# Tuning a nanobody against an N-acetyltransferase domain-containing protein

The target is an N-acetyltransferase domain-containing protein: MYQLYANNDDCLNQALRQKIVAFNSAHFDAERMPLGYQFLGAQKELVAGISGCVFGNWLQINWLWCSELVRGNGLATKLLVALEEAAVELGATKAQLDTLDFQAKPFYEKHGYQVKYQLNNYPRTGTRYFMEKPLI

The starting nanobody, numbered sequentially like the target: QLQLQESGPGLVKPSETLSLTCTVSGGSISDDDYRWGWIRQPPGKGLEWIGHIFWVDVSIYNPSLENRVTISVDTSKNQFSLKLSSVTAADTAVYYCARGPIKRPRRDHRGQGTLVTVSS

This is the structural model for those sequences.
């Protein structure tokens, strides 16, 4: 007899993630390859950066951020293009990301990303966009 | 018409630095529409990306080589170069310089290639 227990602690989430990752690893024919690029200020502080991961044919872009102090200098474009070019050389043929309606959707559209799906009323009144770009 | 010509020593001793130069004619190394890079093909193996440089100050390198590789530009000579430090026999390969557009479609142009042998 199995009993149901509630558990809202993140430790359950992490344990389940670990089990699913272990199960999935036997089915995947690719290795995850993290990539990131950054700009540092004079005191070596992070002023702009991008991070993502190449997994087979896909580049997943996780984060892109520029400090307000360095905006307008083309750093986000340099970071995005550097990540995309590296990802292609590592085997990616498409890129994927998600972004919120108040974030950087126009920036990604300018760089050839297209909305493929969206969540409306997210979290309540906004929109979360899921975007893709062919890299080749 | 674009031409890319590799030059440099064909024999390098283990632990030393492999150094190659690509001379560009029929195009400009400063052209912001292009990336400039190095690839290699070890004997009996596929092509391996080494790195690219574009927009003067953006360099990207294959993560497996990142700690040993530098690509530099000399705009006055319209050349770019490769330095690969601490070489071993595994670095024996045909080395190609290349230009490709940053925008699609990708239409890379390669030089003829130069064999570099790492040997005592």
């Amino acid at each position: 007899m199995y009993q149901l227990y509630a558990n809202n602690d993140d430790c359950l989430n992490q344990a389940l993630r670990q089990k699913i990752v272990a199960f999935n690893s036997a089915h995947f024919d690719a290795e995850r390859m993290p990539l990131g690029y950054q700009f540092l200020g004079a005191q070596k502080e992070l002023v702009a950066g991008i991070s993502g991961c190449v997994f087979g044919n896909w580049l997943q872009i996780n984060w892109l951020w520029c400090s307000e102090l360095v905006r307008g200098n083309g750093l986000a474009t340099k970071l995005l293009v550097a990540l995309e070019e590296a990802a292609v050389e590592l085997g990616a043929t498409k890129a994927q990301l998600d972004t919120l309606d108040f974030q950087a959707k126009p920036f990604y559209e300018k760089h050839g990303y297209q909305v493929k799906y969206q969540l409306n009323n997210y979290p309540r009144t906004g929109t979360r966009y899921f975007m893709e770009k062919p890299l080749i | 018409q674009l031409q890319l010509q590799e030059s440099g020593p064909g024999l390098v001793k283990p632990s030393e630095t492999l150094s190659l130069t690509c001379t560009v004619s029929g195009g400009s190394i400063s052209d912001d529409d292009y990336r400039w890079g190095w690839i290699r093909q070890p004997p009996g193996k596929g092509l391996e990306w080494i790195g690219h440089i574009f927009w003067v100050d953006v360099s990207i390198y294959n993560p497996s080589l990142e700690n040993r590789v530098t690509i530099s530009v000399d705009t006055s000579k319209n050349q770019f170069s490769l330095k690969l430090s601490s070489v071993t026999a595994a670095d024996t390969a045909v080395y190609y310089c290349a230009r490709g557009p940053i925008k699609r479609p990708r239409r890379d142009h390669r030089g003829q290639g130069t064999l570099v042998t790492v040997s005592s």

All structures and binding outcomes here are computed rather than measured.

## 1. H52V

Problem: The binder's His52, in CDR2, rests against target Glu89. Can valine take its place?

Solution: Predicted binding is reduced, and no reliable pose emerges. Valine may be a poor partner for this acidic patch.

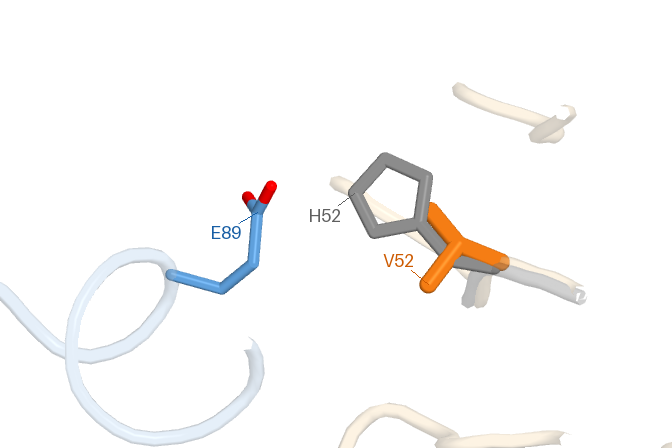
H52V beside target Glu89, with the old side chain gray, the new one orange and target residues blue. In every panel, a dashed line is a polar contact in that particular model; a bond that most other predictions lack is treated as absent in the text.

## 2. I60A

Problem: Ile60 in CDR2 touches target Tyr37, Ala82, Glu85 and Ala86. What does trimming it to alanine do?

Solution: The mutant is predicted to bind worse. Its placement is uncertain, but a lone methyl group probably cannot fill this space between strand and helix.

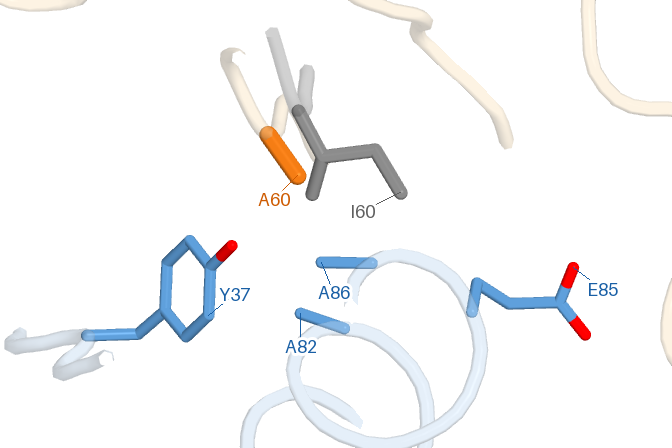
I60A with target Tyr37, Ala82, Glu85 and Ala86.

## 3. F54V/I60Y

Problem: In CDR2, Phe54 covers target Val81 and Ala82, next to the patch under the binder's Ile60. What if Phe54 shrinks to valine while Ile60 grows to tyrosine?

Solution: Predicted binding is greatly reduced, with no dependable pose. Lost hydrophobic contact, crowding by tyrosine or both could be responsible.

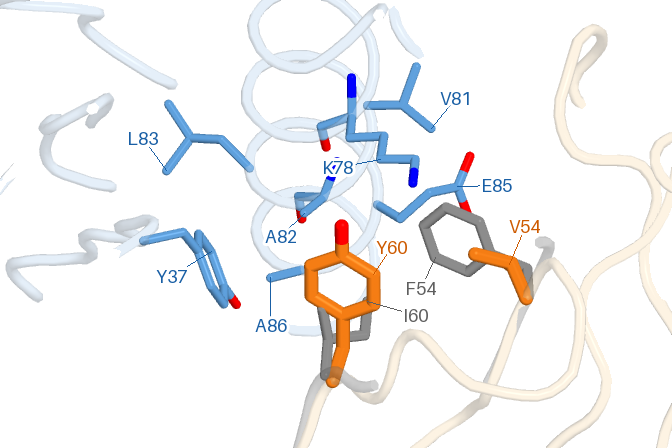
F54V/I60Y overlaid on the earlier pose, near target Tyr37, Val81 and Ala82.

## 4. W55G/R104S

Problem: Trp55 in CDR2 lies against target Lys78 and Val81. Arg104 in CDR3 touches target Leu135 and Ile136, hydrogen bonding to the Leu135 backbone. How do glycine and serine compare?

Solution: Together they are predicted to strongly destabilize the complex. No pose is trustworthy, but removing two large side chains probably sacrifices considerable contact.

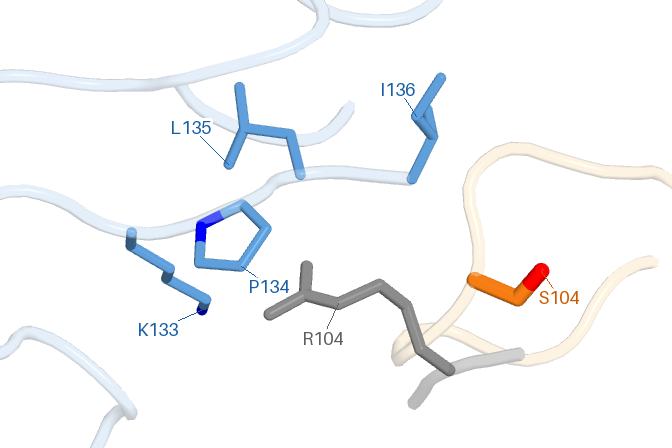
R104S overlaid on the earlier pose, near target Leu135 and Ile136.

## 5. F54P/W55F

Problem: The binder's Phe54 and Trp55 together cover target Lys78, Val81 and Ala82. Can proline and phenylalanine do that job?

Solution: This mutant is predicted to bind much worse and cannot be placed reliably. Proline may distort CDR2, and the smaller ring at 55 may cover less helix.

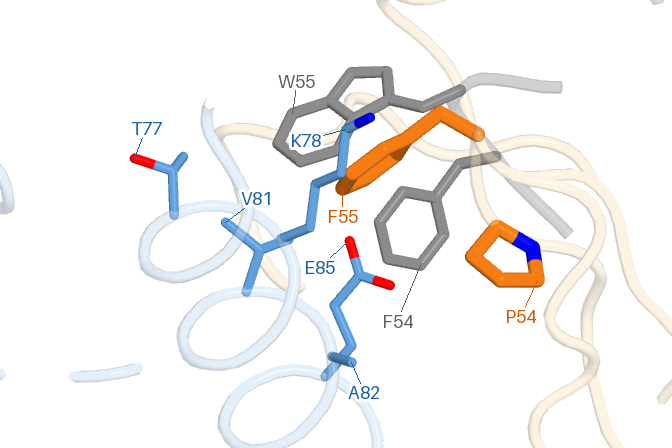
F54P/W55F with target Lys78, Val81 and Ala82.

## 6. R104Y

Problem: The binder's Arg104 meets the target's last residues, Leu135 and Ile136. What happens with tyrosine there?

Solution: Predicted binding is sharply reduced, leaving the pose unresolved. A rigid ring may be unable to reach the target backbone as flexible arginine does.

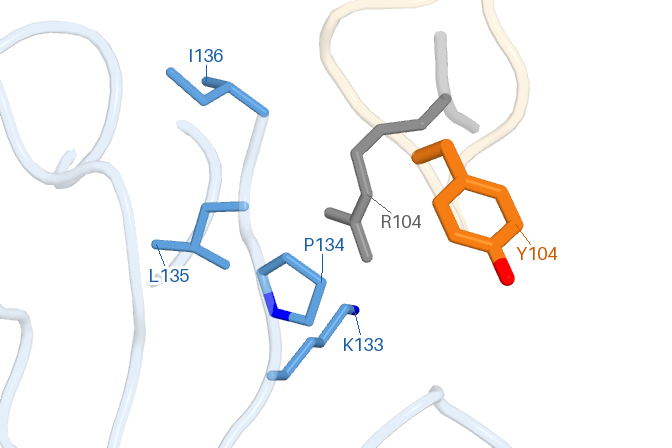
R104Y with target Leu135 and Ile136.

## 7. R106L

Problem: Arg106 in CDR3 forms salt bridges with target Glu85 and Glu89 and touches Val88. Does leucine suit this spot?

Solution: Leucine is predicted to greatly destabilize the complex. No clear pose results, but losing a positive charge beside two glutamates is a plausible cause.

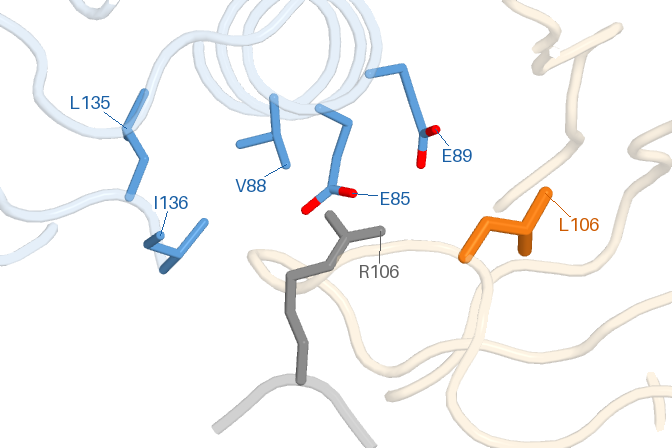
R106L overlaid on the earlier pose, near target Glu85, Val88 and Glu89.

## 8. K103R

Problem: Lys103 in CDR3 has no consistent target contact. Does arginine, with the same charge, make a difference?

Solution: Predicted binding is greatly improved, making this the best design so far. Arg103 forms a salt bridge with target Glu84, touches Val81 and His111, and hydrogen bonds to His111, with a backbone hydrogen bond to Glu85 as well. Its longer reach and broad guanidinium group likely allow this network, outweighing the nearby positive charge of target Lys133. Meanwhile, binder Ile102 gains contact with target Glu85, and binder Trp49 loses target Leu90.

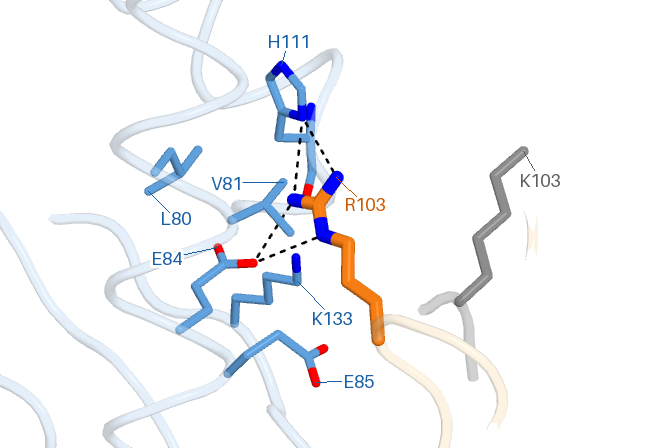
K103R with target Val81, Glu84, Glu85, His111 and Lys133.

## 9. R103L/P105L

Problem: The binder's Arg103 now engages target Glu84 and His111, while its Pro105 touches target Ile136. What if both become leucine?

Solution: The pair is predicted to bind much worse. Leu105 still touches target Ile136, and Leu103 keeps the backbone hydrogen bond. The salt bridge and the bond to target His111 vanish, which probably contributes.

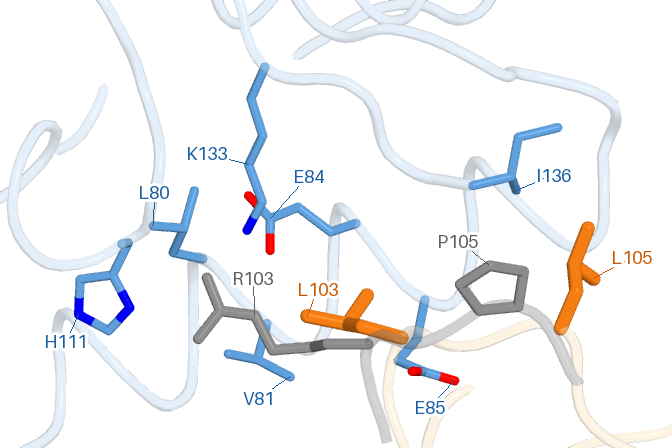
R103L/P105L with target Glu84, Glu85, His111 and Ile136.

## 10. R35L/R103Q

Problem: Arg35 in CDR1 pairs with target Glu85, as binder Arg103 does with target Glu84. How do neutral leucine and glutamine fare?

Solution: Predicted binding is strongly reduced, without a credible pose. Neither replacement can form a salt bridge, though their effects cannot be separated.

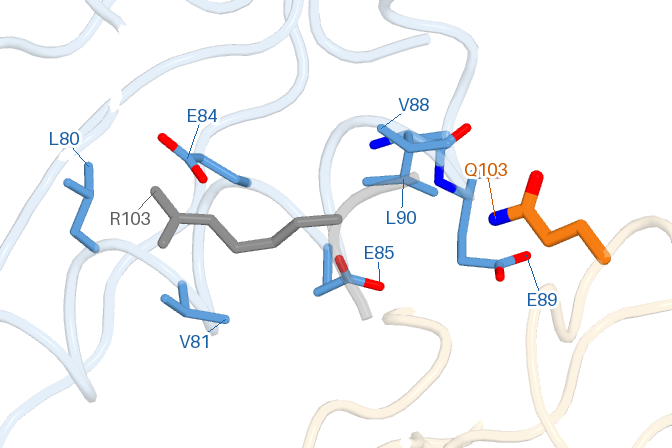
R103Q overlaid on the earlier pose, near target Val81, Glu84 and Glu85.

## 11. S59D/R103I

Problem: Ser59 in CDR2 grazes target Tyr37, and binder Arg103 bonds to target Glu84 and His111. What do aspartate and isoleucine bring?

Solution: They are predicted to destabilize the complex severely. The geometry is uncertain, but both make the binder more negative, which may not suit an acidic helix.

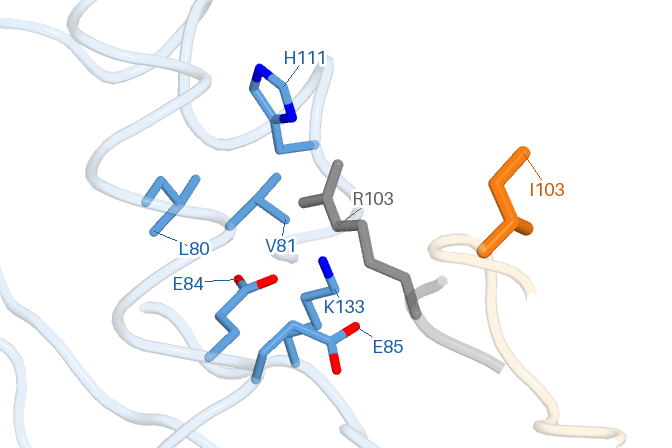
R103I with target Val81, Glu84 and His111.

## 12. H52N/V58D

Problem: In CDR2, His52 contacts target Glu89 and Val58 contacts target Lys78. What follows from asparagine and aspartate here?

Solution: The mutant is predicted to bind far worse and has no settled pose. Aspartate could in principle pair with lysine, but lost nonpolar contact or the missing histidine may matter more.

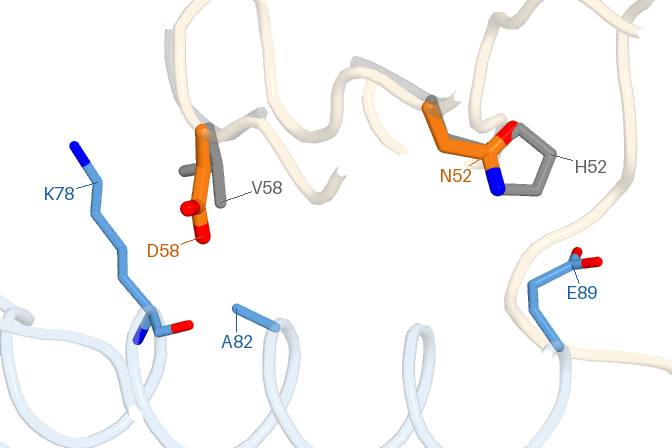
H52N/V58D overlaid on the earlier pose, near target Lys78, Ala82 and Glu89.

## 13. I102W

Problem: Ile102 in CDR3 leans on target Glu85. How does the larger tryptophan behave?

Solution: Predicted binding is greatly reduced. Trp102 adds contact with target Val81, and binder Arg107 gains a salt bridge to target Glu89. However, neighboring Arg103 loses its contact with target Val81 and its hydrogen bonds to Glu85 and His111, suggesting that the ring disrupts more valuable interactions.

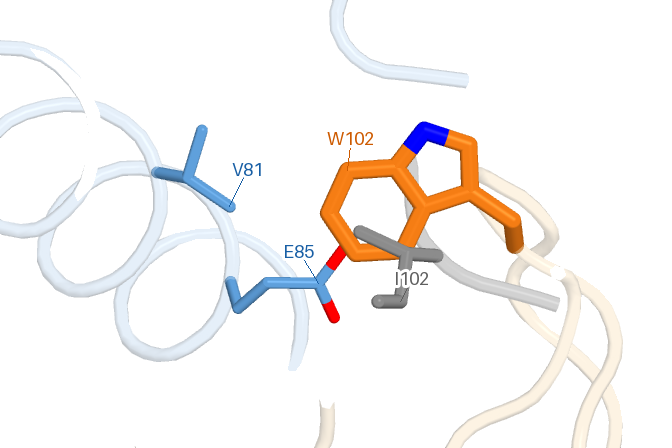
I102W with target Val81 and Glu85.

## 14. R103V

Problem: The binder's Arg103 reaches target Val81, Glu84, Glu85 and His111. What does valine do as the only mutation?

Solution: It is predicted to strongly destabilize the complex, and the pose is indeterminate. Short, uncharged valine presumably cannot replace arginine's polar network.

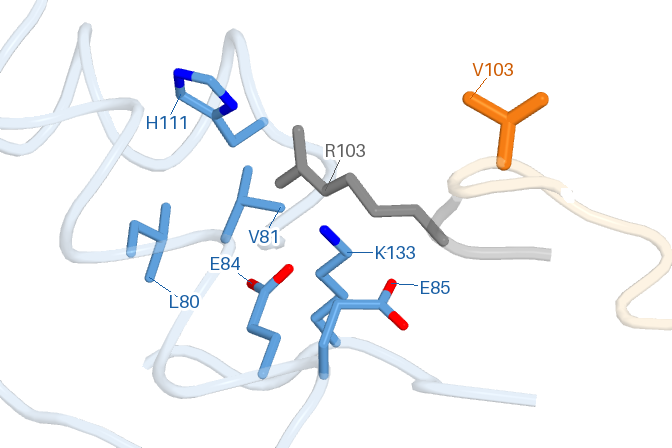
R103V with target Val81, Glu84, Glu85 and His111.

## 15. S59W/I60T

Problem: The binder's Ser59 brushes target Tyr37, while its Ile60 touches target Tyr37, Ala82, Glu85 and Ala86. What about tryptophan and threonine?

Solution: Predicted binding is sharply reduced. Trp59 still only skims target Tyr37, and Thr60 retains just Tyr37 and Ala82. Framework contacts grow, but binder Phe54 and Ile102 lose target Ala82 and Glu85, respectively. Polar threonine may suit this patch poorly, though tryptophan could also contribute.

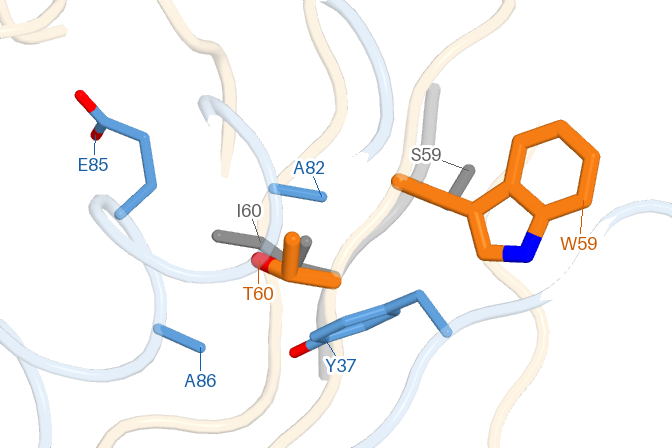
S59W/I60T with target Tyr37, Ala82, Glu85 and Ala86.

## 16. V58I/R107W

Problem: The binder's Val58 touches target Lys78, while Arg107 in CDR3 has no stable partner. How do isoleucine and tryptophan perform?

Solution: This mutant is predicted to bind better and becomes the best design so far. Ile58 stays against target Lys78, and Trp107 hydrogen bonds to target Glu89. Binder His52 trades that glutamate for a hydrogen bond to target Glu85, binder Ile102 shifts to target Val81, and binder Asp57 loses its salt bridge to target Lys78. The new hydrogen bonds may explain the gain, but neither mutation is tested alone.

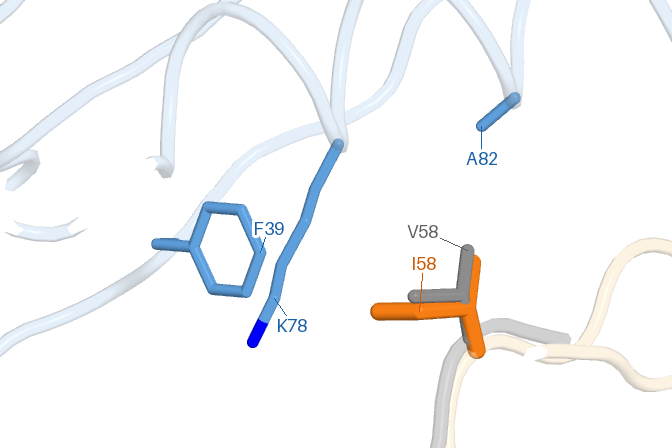
V58I with target Phe39, Lys78 and Ala82.

## 17. R35K/I60V

Problem: The binder's Arg35 pairs with target Glu85, and its Ile60 touches target Tyr37, Ala82, Glu85 and Ala86. What changes with lysine and valine?

Solution: The pair is predicted to stabilize the complex and is kept. Lys35 preserves the salt bridge, while Val60 gives up only target Glu85. These contacts do not readily explain the improvement.

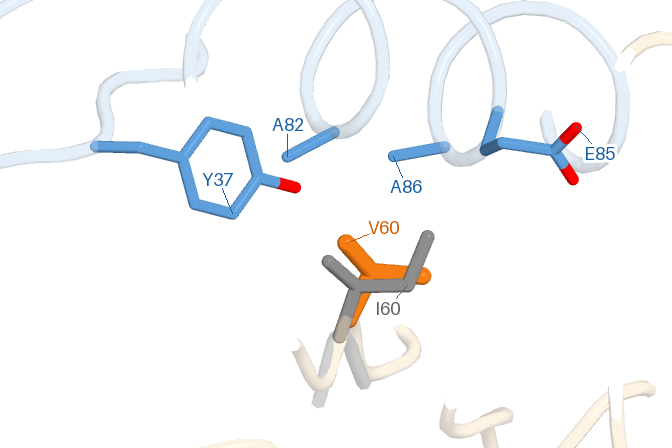
I60V with target Tyr37, Ala82, Glu85 and Ala86.

## What this target wants

The best design overall carries R35K/V58I/I60V/K103R/R107W and is predicted to bind far better than the start: QLQLQESGPGLVKPSETLSLTCTVSGGSISDDDYKWGWIRQPPGKGLEWIGHIFWVDISVYNPSLENRVTISVDTSKNQFSLKLSSVTAADTAVYYCARGPIRRPRWDHRGQGTLVTVSS

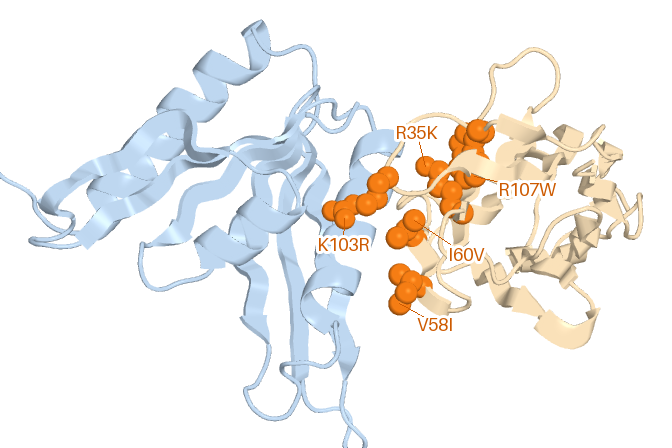
The final complex, with the target pale blue, the binder pale orange and mutated side chains as orange spheres.

The predictions favor a binder that covers the target helix around Val81 and Ala82 while supplying partners for its glutamates. The clearest preference is arginine at binder position 103, reaching target Glu84 and His111. In the best design, a positive side chain at 35 and histidine at 52 meet target Glu85, while tryptophan at 107 bonds to target Glu89.

For nonpolar contact, the favored binders have aromatics at 54 and 55 and isoleucine or valine at 58 and 60, supported by Ile102 and framework Trp49. Arginines at 104 and 106 matter in the starting design, although neither is among the final contacts.

The predictions argue against removing positive charges near the glutamates, crowding binder Arg103 with tryptophan at 102, or cutting position 60 down to alanine. Aspartate at 58 or 59 and tyrosine or threonine at 60 also look unfavorable, though that evidence comes only from double mutants.